# Changes to a nanobody against a Rieske domain-containing protein

The target is a bacterial Rieske domain-containing protein: MSQRIKMCQVNELPAGRVVEKRIMARRVAVFNDRGTFYAIESDCKHMKASLAAGEVAEGVVTCRWHQWKYDLRTGECLGRPGMRLRTYPVEIVDDTIILVV

The starting nanobody, numbered sequentially along the chain: QVQLVESGGGLVQAGGSLRLSCAASGYTSGIEEIGWFRQAPGKEREGVAAMIRSDGSELYADSVKGRFTISRDKGKNTVYLQMDSLKPEDTATYYCAALVQDPGGIKGLQWGQGTQVTVSS

This is the structural model for those sequences.
């Protein structure tokens, strides 16, 4: 069955902040894009740099290294079909952001 | 608060070498990534090299591969950038930057104040 992992409180993740945790063999980051929270595998497919260092705008996170862009909703790398990061459901329970793995 | 202090910049002729240092302190939980960015006048800041804590990986911009080497001091969070075969287009302000894991999460990159590297032709 799925596991639920507490990531942080909602008030700890205003726009422009990110939380990242290692979950098993992956780094997973939670982004706040205009009040909606998205959880996505944070190792950029290009060179494994963390997308937690990236910039978020309009549902897209941009890796700072070579400007690879990922859709936060789907994990797809823009302009590179077939390059997809795993996304994770996010639940909010009592102001706690919970990752469903 | 994390403090990133760069040193080692200067003026060098093309083909020469410089070694930049970045000392990191004031962090509580650790540094997930640390490395170097640079910004030439009129250009956007770009990544140069980084070291990833989780698997020890080194990242390099394509423009510096084979010429620049990132390394770290054992037992400390001091990161070095060895810059060999320098070209005039490497002229820029070089910034140390780090992803710092605090108990409350990551707040994006933390930046040093920069050190100037000027490569004359």
């Amino acid at each position: 069955m799925s596991q639920r992992i507490k990531m942080c409180q909602v008030n700890e993740l205003p726009a422009g902040r990110v939380v990242e945790k290692r979950i098993m063999a992956r780094r997973v980051a939670v982004f706040n894009d205009r009040g909606t929270f998205y959880a996505i595998e944070s190792d950029c497919k290009h060179m494994k740099a963390s997308l937690a260092a990236g910039e978020v705008a309009e549902g897209v996170v941009t890796c700072r290294w070579h400007q690879w862009k990922y859709d936060l909703r789907t994990g797809e790398c823009l302009g590179r079909p077939g390059m997809r990061l795993r996304t994770y459901p996010v639940e909010i329970v009592d102001d706690t952001i919970i990752l469903v793995v | 608060q994390v403090q990133l202090v760069e040193s080692g910049g200067g003026l060098v002729q093309a083909g020469g070498s410089l070694r930049l240092s970045c000392a990191a302190s004031g962090y509580t939980s650790g540094i997930e990534e640390i490395g170097w960015f640079r910004q030439a006048p009129g250009k956007e800041r770009e990544g140069v090299a980084a070291m990833i804590r989780s698997d020890g990986s080194e990242l390099y911009a394509d423009s510096v591969k084979g010429r620049f080497t990132i390394s770290r001091d054992k037992g400390k969070n001091t990161v070095y950038l060895q810059m060999d075969s320098l070209k005039p287009e490497d002229t820029a302000t070089y910034y140390c930057a780090a992803l710092v894991q605090d108990p409350g999460g990551i707040k994006g990159l933390q930046w040093g104040q920069g050190t100037q590297v000027t490569v004359s032709s």

All structures and binding effects described here are computed, not measured.

Round 1. The predicted effect of I52W+K107D on affinity is detrimental. Neither the starting nanobody, our parent, nor this variant settles into a reliable pose, so there are no contacts to explain the loss.

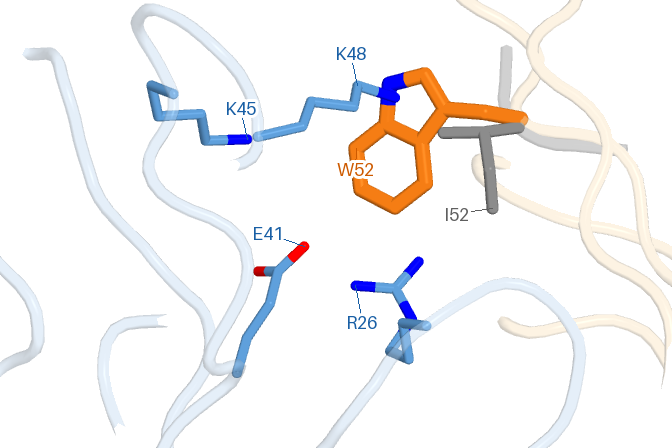
I52W near target R26, E41, K45 and K48, with the parent overlaid on the new pose, the old side chain gray, the new one orange and target residues blue. Throughout, dashed lines are the polar contacts of just the one model drawn; only those that persist from model to model count as bonds in the text.

Round 2. For I106A+K107D, the computed result is a loss of binding relative to the parent. Again the placement is uncertain. Both variants so far reverse the charge at binder position 107, which casts suspicion on K107D without isolating it.

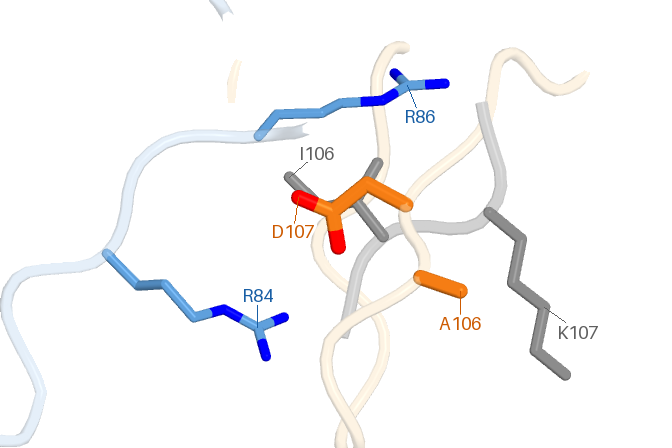
I106A+K107D near target R84 and R86, with the parent overlaid on the new pose.

Round 3. The binder bearing S54R is predicted to engage the target far more tightly than the parent does. A well-defined pose now appears, although the only feature noted for this CDR2 arginine is its proximity to target R27, a like charge. That cannot explain the gain, but S54R alone produces it and is carried forward.

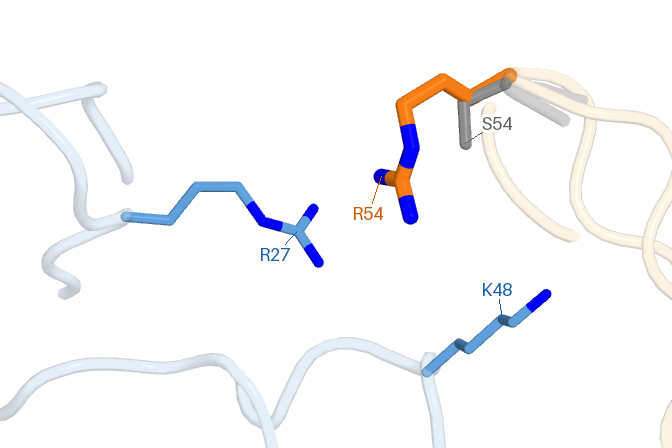
S54R near target R27 and K48, with the parent overlaid on the new pose.

Round 4. D55R+L109E is strongly unfavorable for predicted binding, and the pose becomes unreliable. In the parent, D55 of CDR2 forms a salt bridge with target K48, while L109 of CDR3 rests against target A53 and R64. One change turns an attraction into a likely repulsion and the other puts a charge into a packing site, so either could be responsible.

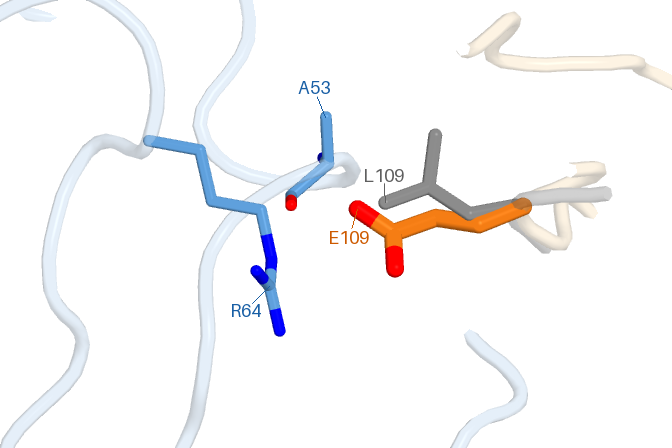
L109E with target A53 and R64.

Round 5. It would seem from the model that I106L leaves affinity lower. In CDR3, I106 fits against target C8, E12, L13, R17 and V19, and leucine keeps all but L13. New contacts elsewhere (binder E33 to target W65, R54 to target D43, L59 to target H66) do not make up for it. I infer that this patch is sensitive to shape as well as hydrophobicity.

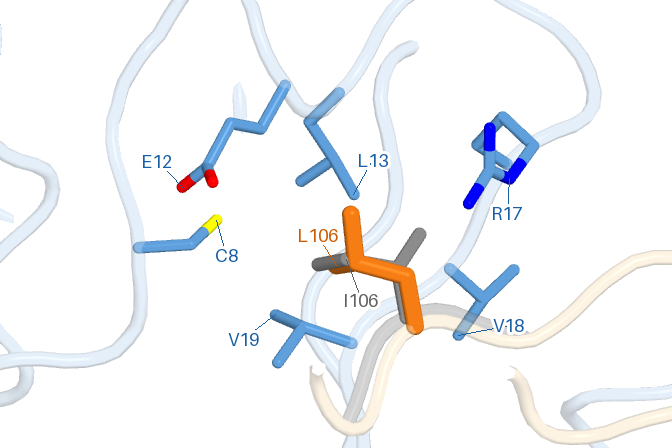
I106L with target C8, E12, L13, R17, V18 and V19.

Round 6. Introducing L59W+G105M lowers predicted affinity. In CDR2, the tryptophan keeps leucine's contacts with target M47 and W65 and adds H66. In CDR3, where glycine only grazed target V18 through E20, methionine lies against K21 and makes a main-chain hydrogen bond with E20. Binder E33 gains a hydrogen bond to target W65, but I106 loses target E12. The added bulk may displace CDR3, though the contacts give no clear answer.

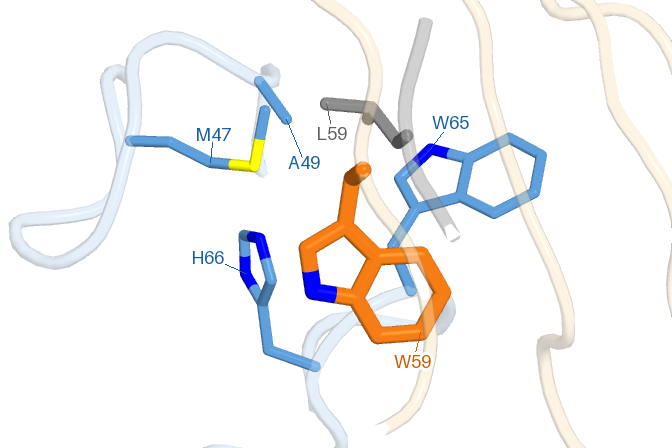
L59W with target M47, A49, W65 and H66.

Round 7. The expected effect of L59F+L109E on affinity is severely detrimental. The parent's leucines lie against target M47 and W65 (L59) and A53 and R64 (L109), whereas the variant has no dependable pose. L109E is common to this collapse and that of round 4, suggesting that a carboxylate is unwelcome there even beside an arginine, but it is never tested alone.

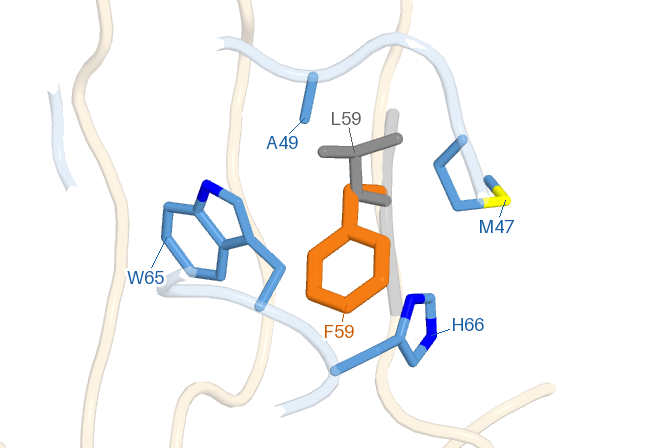
L59F with target M47, A49, W65 and H66.

Round 8. With L99N, the modelled result is a large loss of binding relative to the parent. L99 in CDR3 covers target A52 and A53, and with asparagine the complex is no longer well defined. The two side chains are similar in size, so polarity is the likely problem: alanine methyl groups offer an amide no hydrogen-bonding partner.

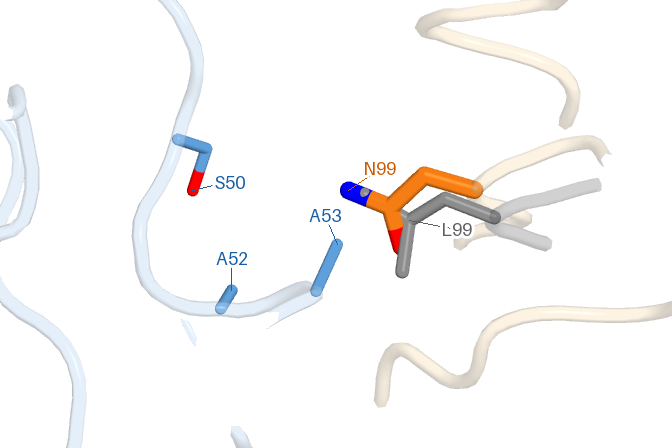
L99N with target S50, A52 and A53.

Round 9. The binder bearing L59D+G108Y is expected to hold the target more tightly than the parent does. Aspartate keeps the contact with target M47 and trades W65 for hydrogen bonds to the backbone of target K48 and A49. In CDR3, glycine merely brushed target G16 and R17, whereas tyrosine lies against R17, a good partner for an aromatic ring. Either could account for the gain, and both are carried forward.

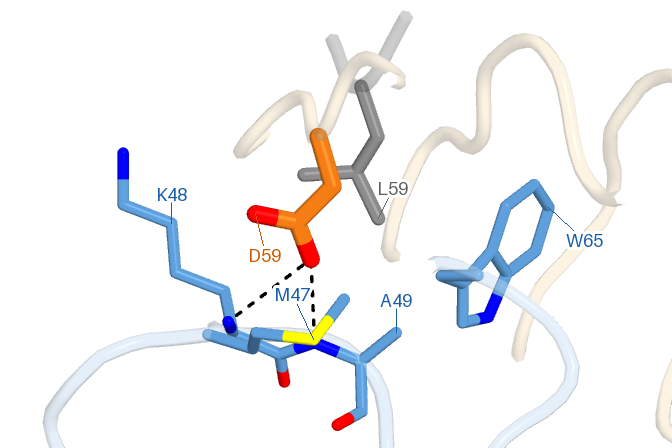
L59D with target M47, K48, A49 and W65.

Round 10. I52F+L109F is predicted to be strongly favorable for binding. In CDR2, F52 keeps isoleucine's contacts with target K48 and A49 and reaches W65. F109 extends from target R64, leucine's only partner in this parent, to A53 and W65. Binder R54 also gains packing against target R27 and a salt bridge with target D43. Two rings converging on one tryptophan plausibly bury more nonpolar surface, and the pair joins the parent.

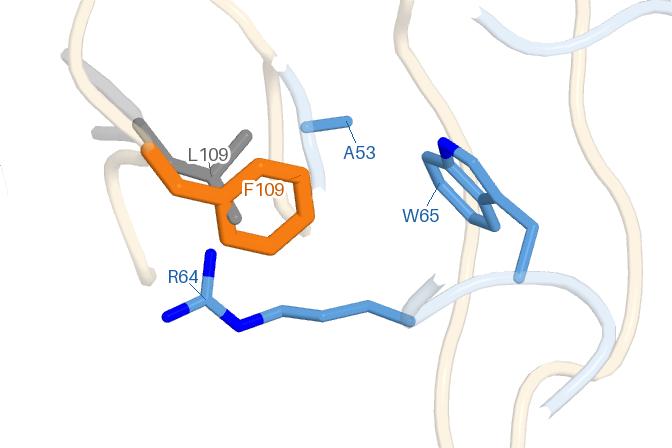
L109F with target A53, R64 and W65.

Round 11. F52I+K107L appears to leave computed affinity much lower. Going back to isoleucine gives up target W65. Leucine at 107 preserves the main-chain hydrogen bond with target V18 and packs against V18 and E20, but forfeits lysine's salt bridge with E20. Like-charge pairings disappear too (binder K107 with target R27, binder E32 with target E20), evidently without compensating. The ring, the salt bridge or both may matter.

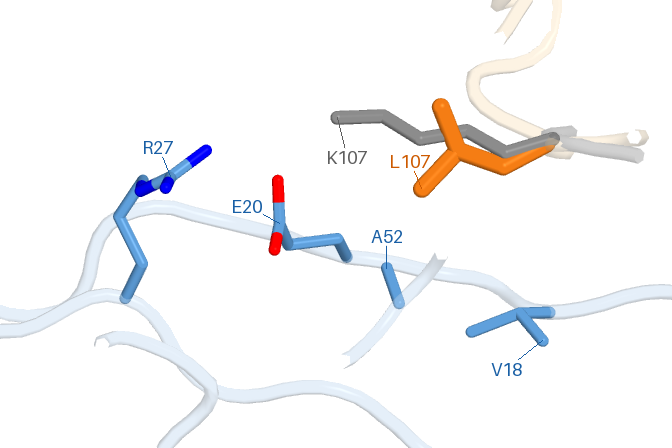
K107L with target V18, E20, R27 and A52.

Round 12. Introducing L99F+Q101T keeps predicted affinity about where it was. Phenylalanine still covers target A52 and A53 and adds V18, while neither residue at CDR3 position 101 makes a lasting contact. Position 99 seems to tolerate a larger hydrophobe, but the parent stays unchanged.

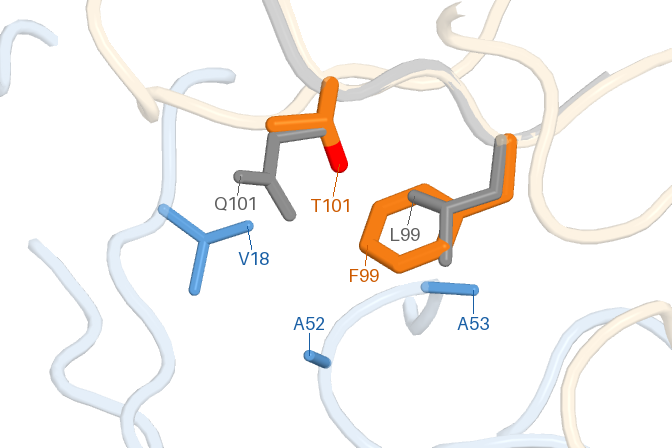
L99F+Q101T with target V18, A52 and A53.

Round 13. The modelled effect of G35V+K107A on affinity is heavily detrimental, and no trustworthy pose remains. G35 in CDR1 just grazes target W65, so valine may crowd that ring. Alanine, meanwhile, cannot form the lysine's salt bridge with target E20. Every variant lacking K107 has fared worse, though each carries a second change.

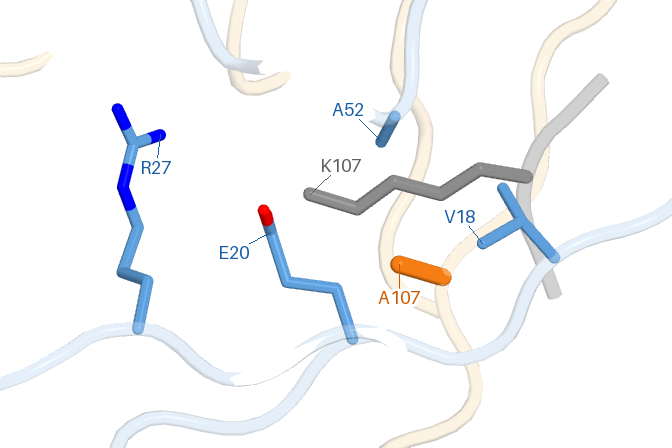
K107A with target V18, E20, R27 and A52.

Round 14. For A50F+S57Q, both in CDR2, the prediction is weaker binding than the parent's. Binder A50 touches only target W65, and phenylalanine adds A49 and H66. Glutamine abandons serine's contact with target K48 and only skims M47. Binder F52 loses target W65, and R54 loses its salt bridge with target D43. The extra ring may be competing with F52 for the same space.

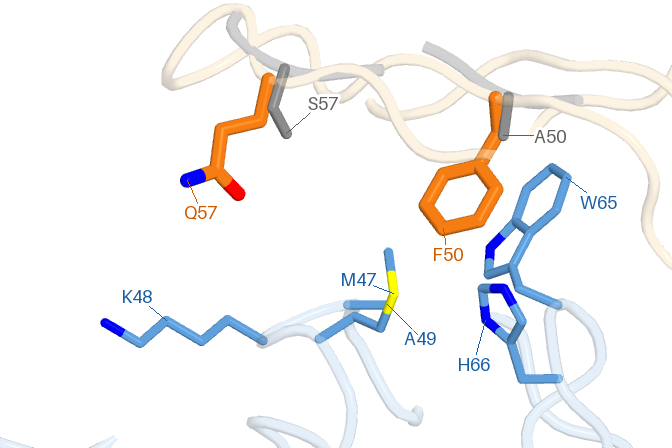
A50F+S57Q with target M47, K48, A49, W65 and H66.

Round 15. The binder bearing S57T is computed to engage the target about as tightly as the parent, which is retained. Threonine makes only glancing contact with target K48, and binder F52 again slips off target W65. Losing that one contact therefore need not be costly, and it probably does not explain rounds 11 and 14 by itself.

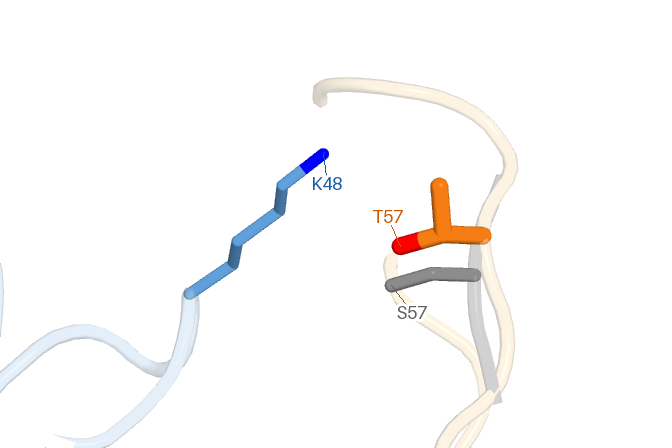
S57T with target K48.

Round 16. L99V is very unfavorable for modelled binding. Valine keeps target A53 but no longer reaches A52. Binder I106 also loses target C8 and E12, and binder E32 no longer sits near target E20, suggesting a wider shift. Taken with the asparagine and phenylalanine variants, this implies that position 99 needs both nonpolar character and at least leucine's reach.

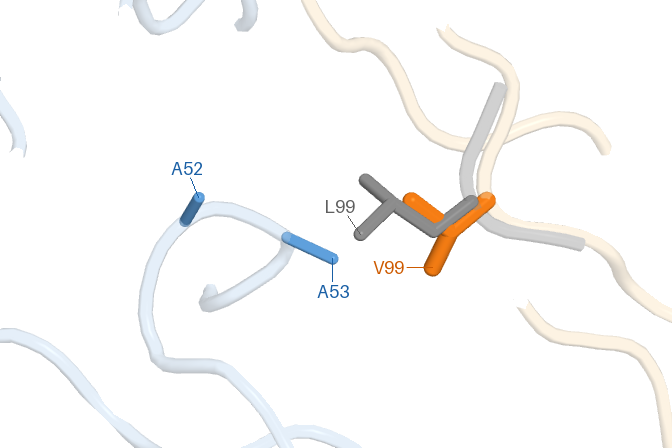
L99V with target A52 and A53.

Round 17. The prediction suggests that R54F+I106R leaves affinity far lower. R54 lies along target R27, pairs with D43 and hydrogen bonds to the K48 backbone, whereas phenylalanine makes no stable contact. Arginine at 106 gains a salt bridge with target E12 but surrenders C8, L13, R17 and V19, and binder F52 loses target W65. Both changes look like poor chemical matches, and their costs cannot be separated.

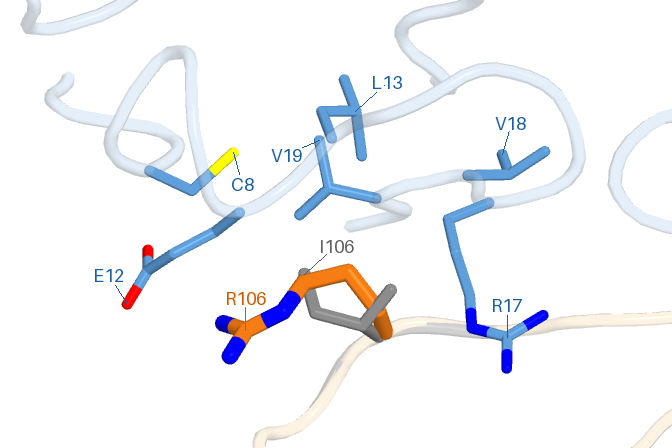
I106R with target C8, E12, L13, R17, V18 and V19.

The best design comes from round 10, carries I52F+S54R+L59D+G108Y+L109F, and is predicted to bind far better than the start, with a well-defined interface: QVQLVESGGGLVQAGGSLRLSCAASGYTSGIEEIGWFRQAPGKEREGVAAMFRRDGSEDYADSVKGRFTISRDKGKNTVYLQMDSLKPEDTATYYCAALVQDPGGIKYFQWGQGTQVTVSS

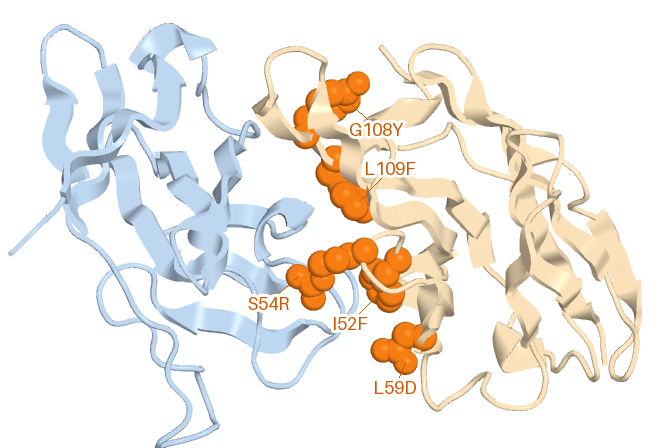
The final complex, with the target pale blue, the binder pale orange and side chains that differ from the start as orange spheres.

Against this target, the predictions favor a binder that surrounds target W65, using phenylalanines at 52 and 109, framework F37, the small A50 and a hydrogen bond from E33. In CDR2 they favor arginine at 54, facing target D43 and the K48 backbone, a small polar residue at 57, and aspartate at 59, which in the final model hydrogen bonds to target H66. In CDR3 they favor leucine or phenylalanine at 99 over target A52 and A53, isoleucine at 106 against the patch around L13 and V19, lysine at 107 for E20, and tyrosine at 108 on R17. Of the five adopted changes, only S54R is tested alone.

The predictions disfavor a short or polar side chain at 99 and even a swap to leucine at 106. With less certainty, since these changes come in pairs, they also argue against removing the positive charge at 54 or 107, reversing the charge at 55, placing a charge at 106 or 109, and adding bulk at 35, 50, 59 or 105.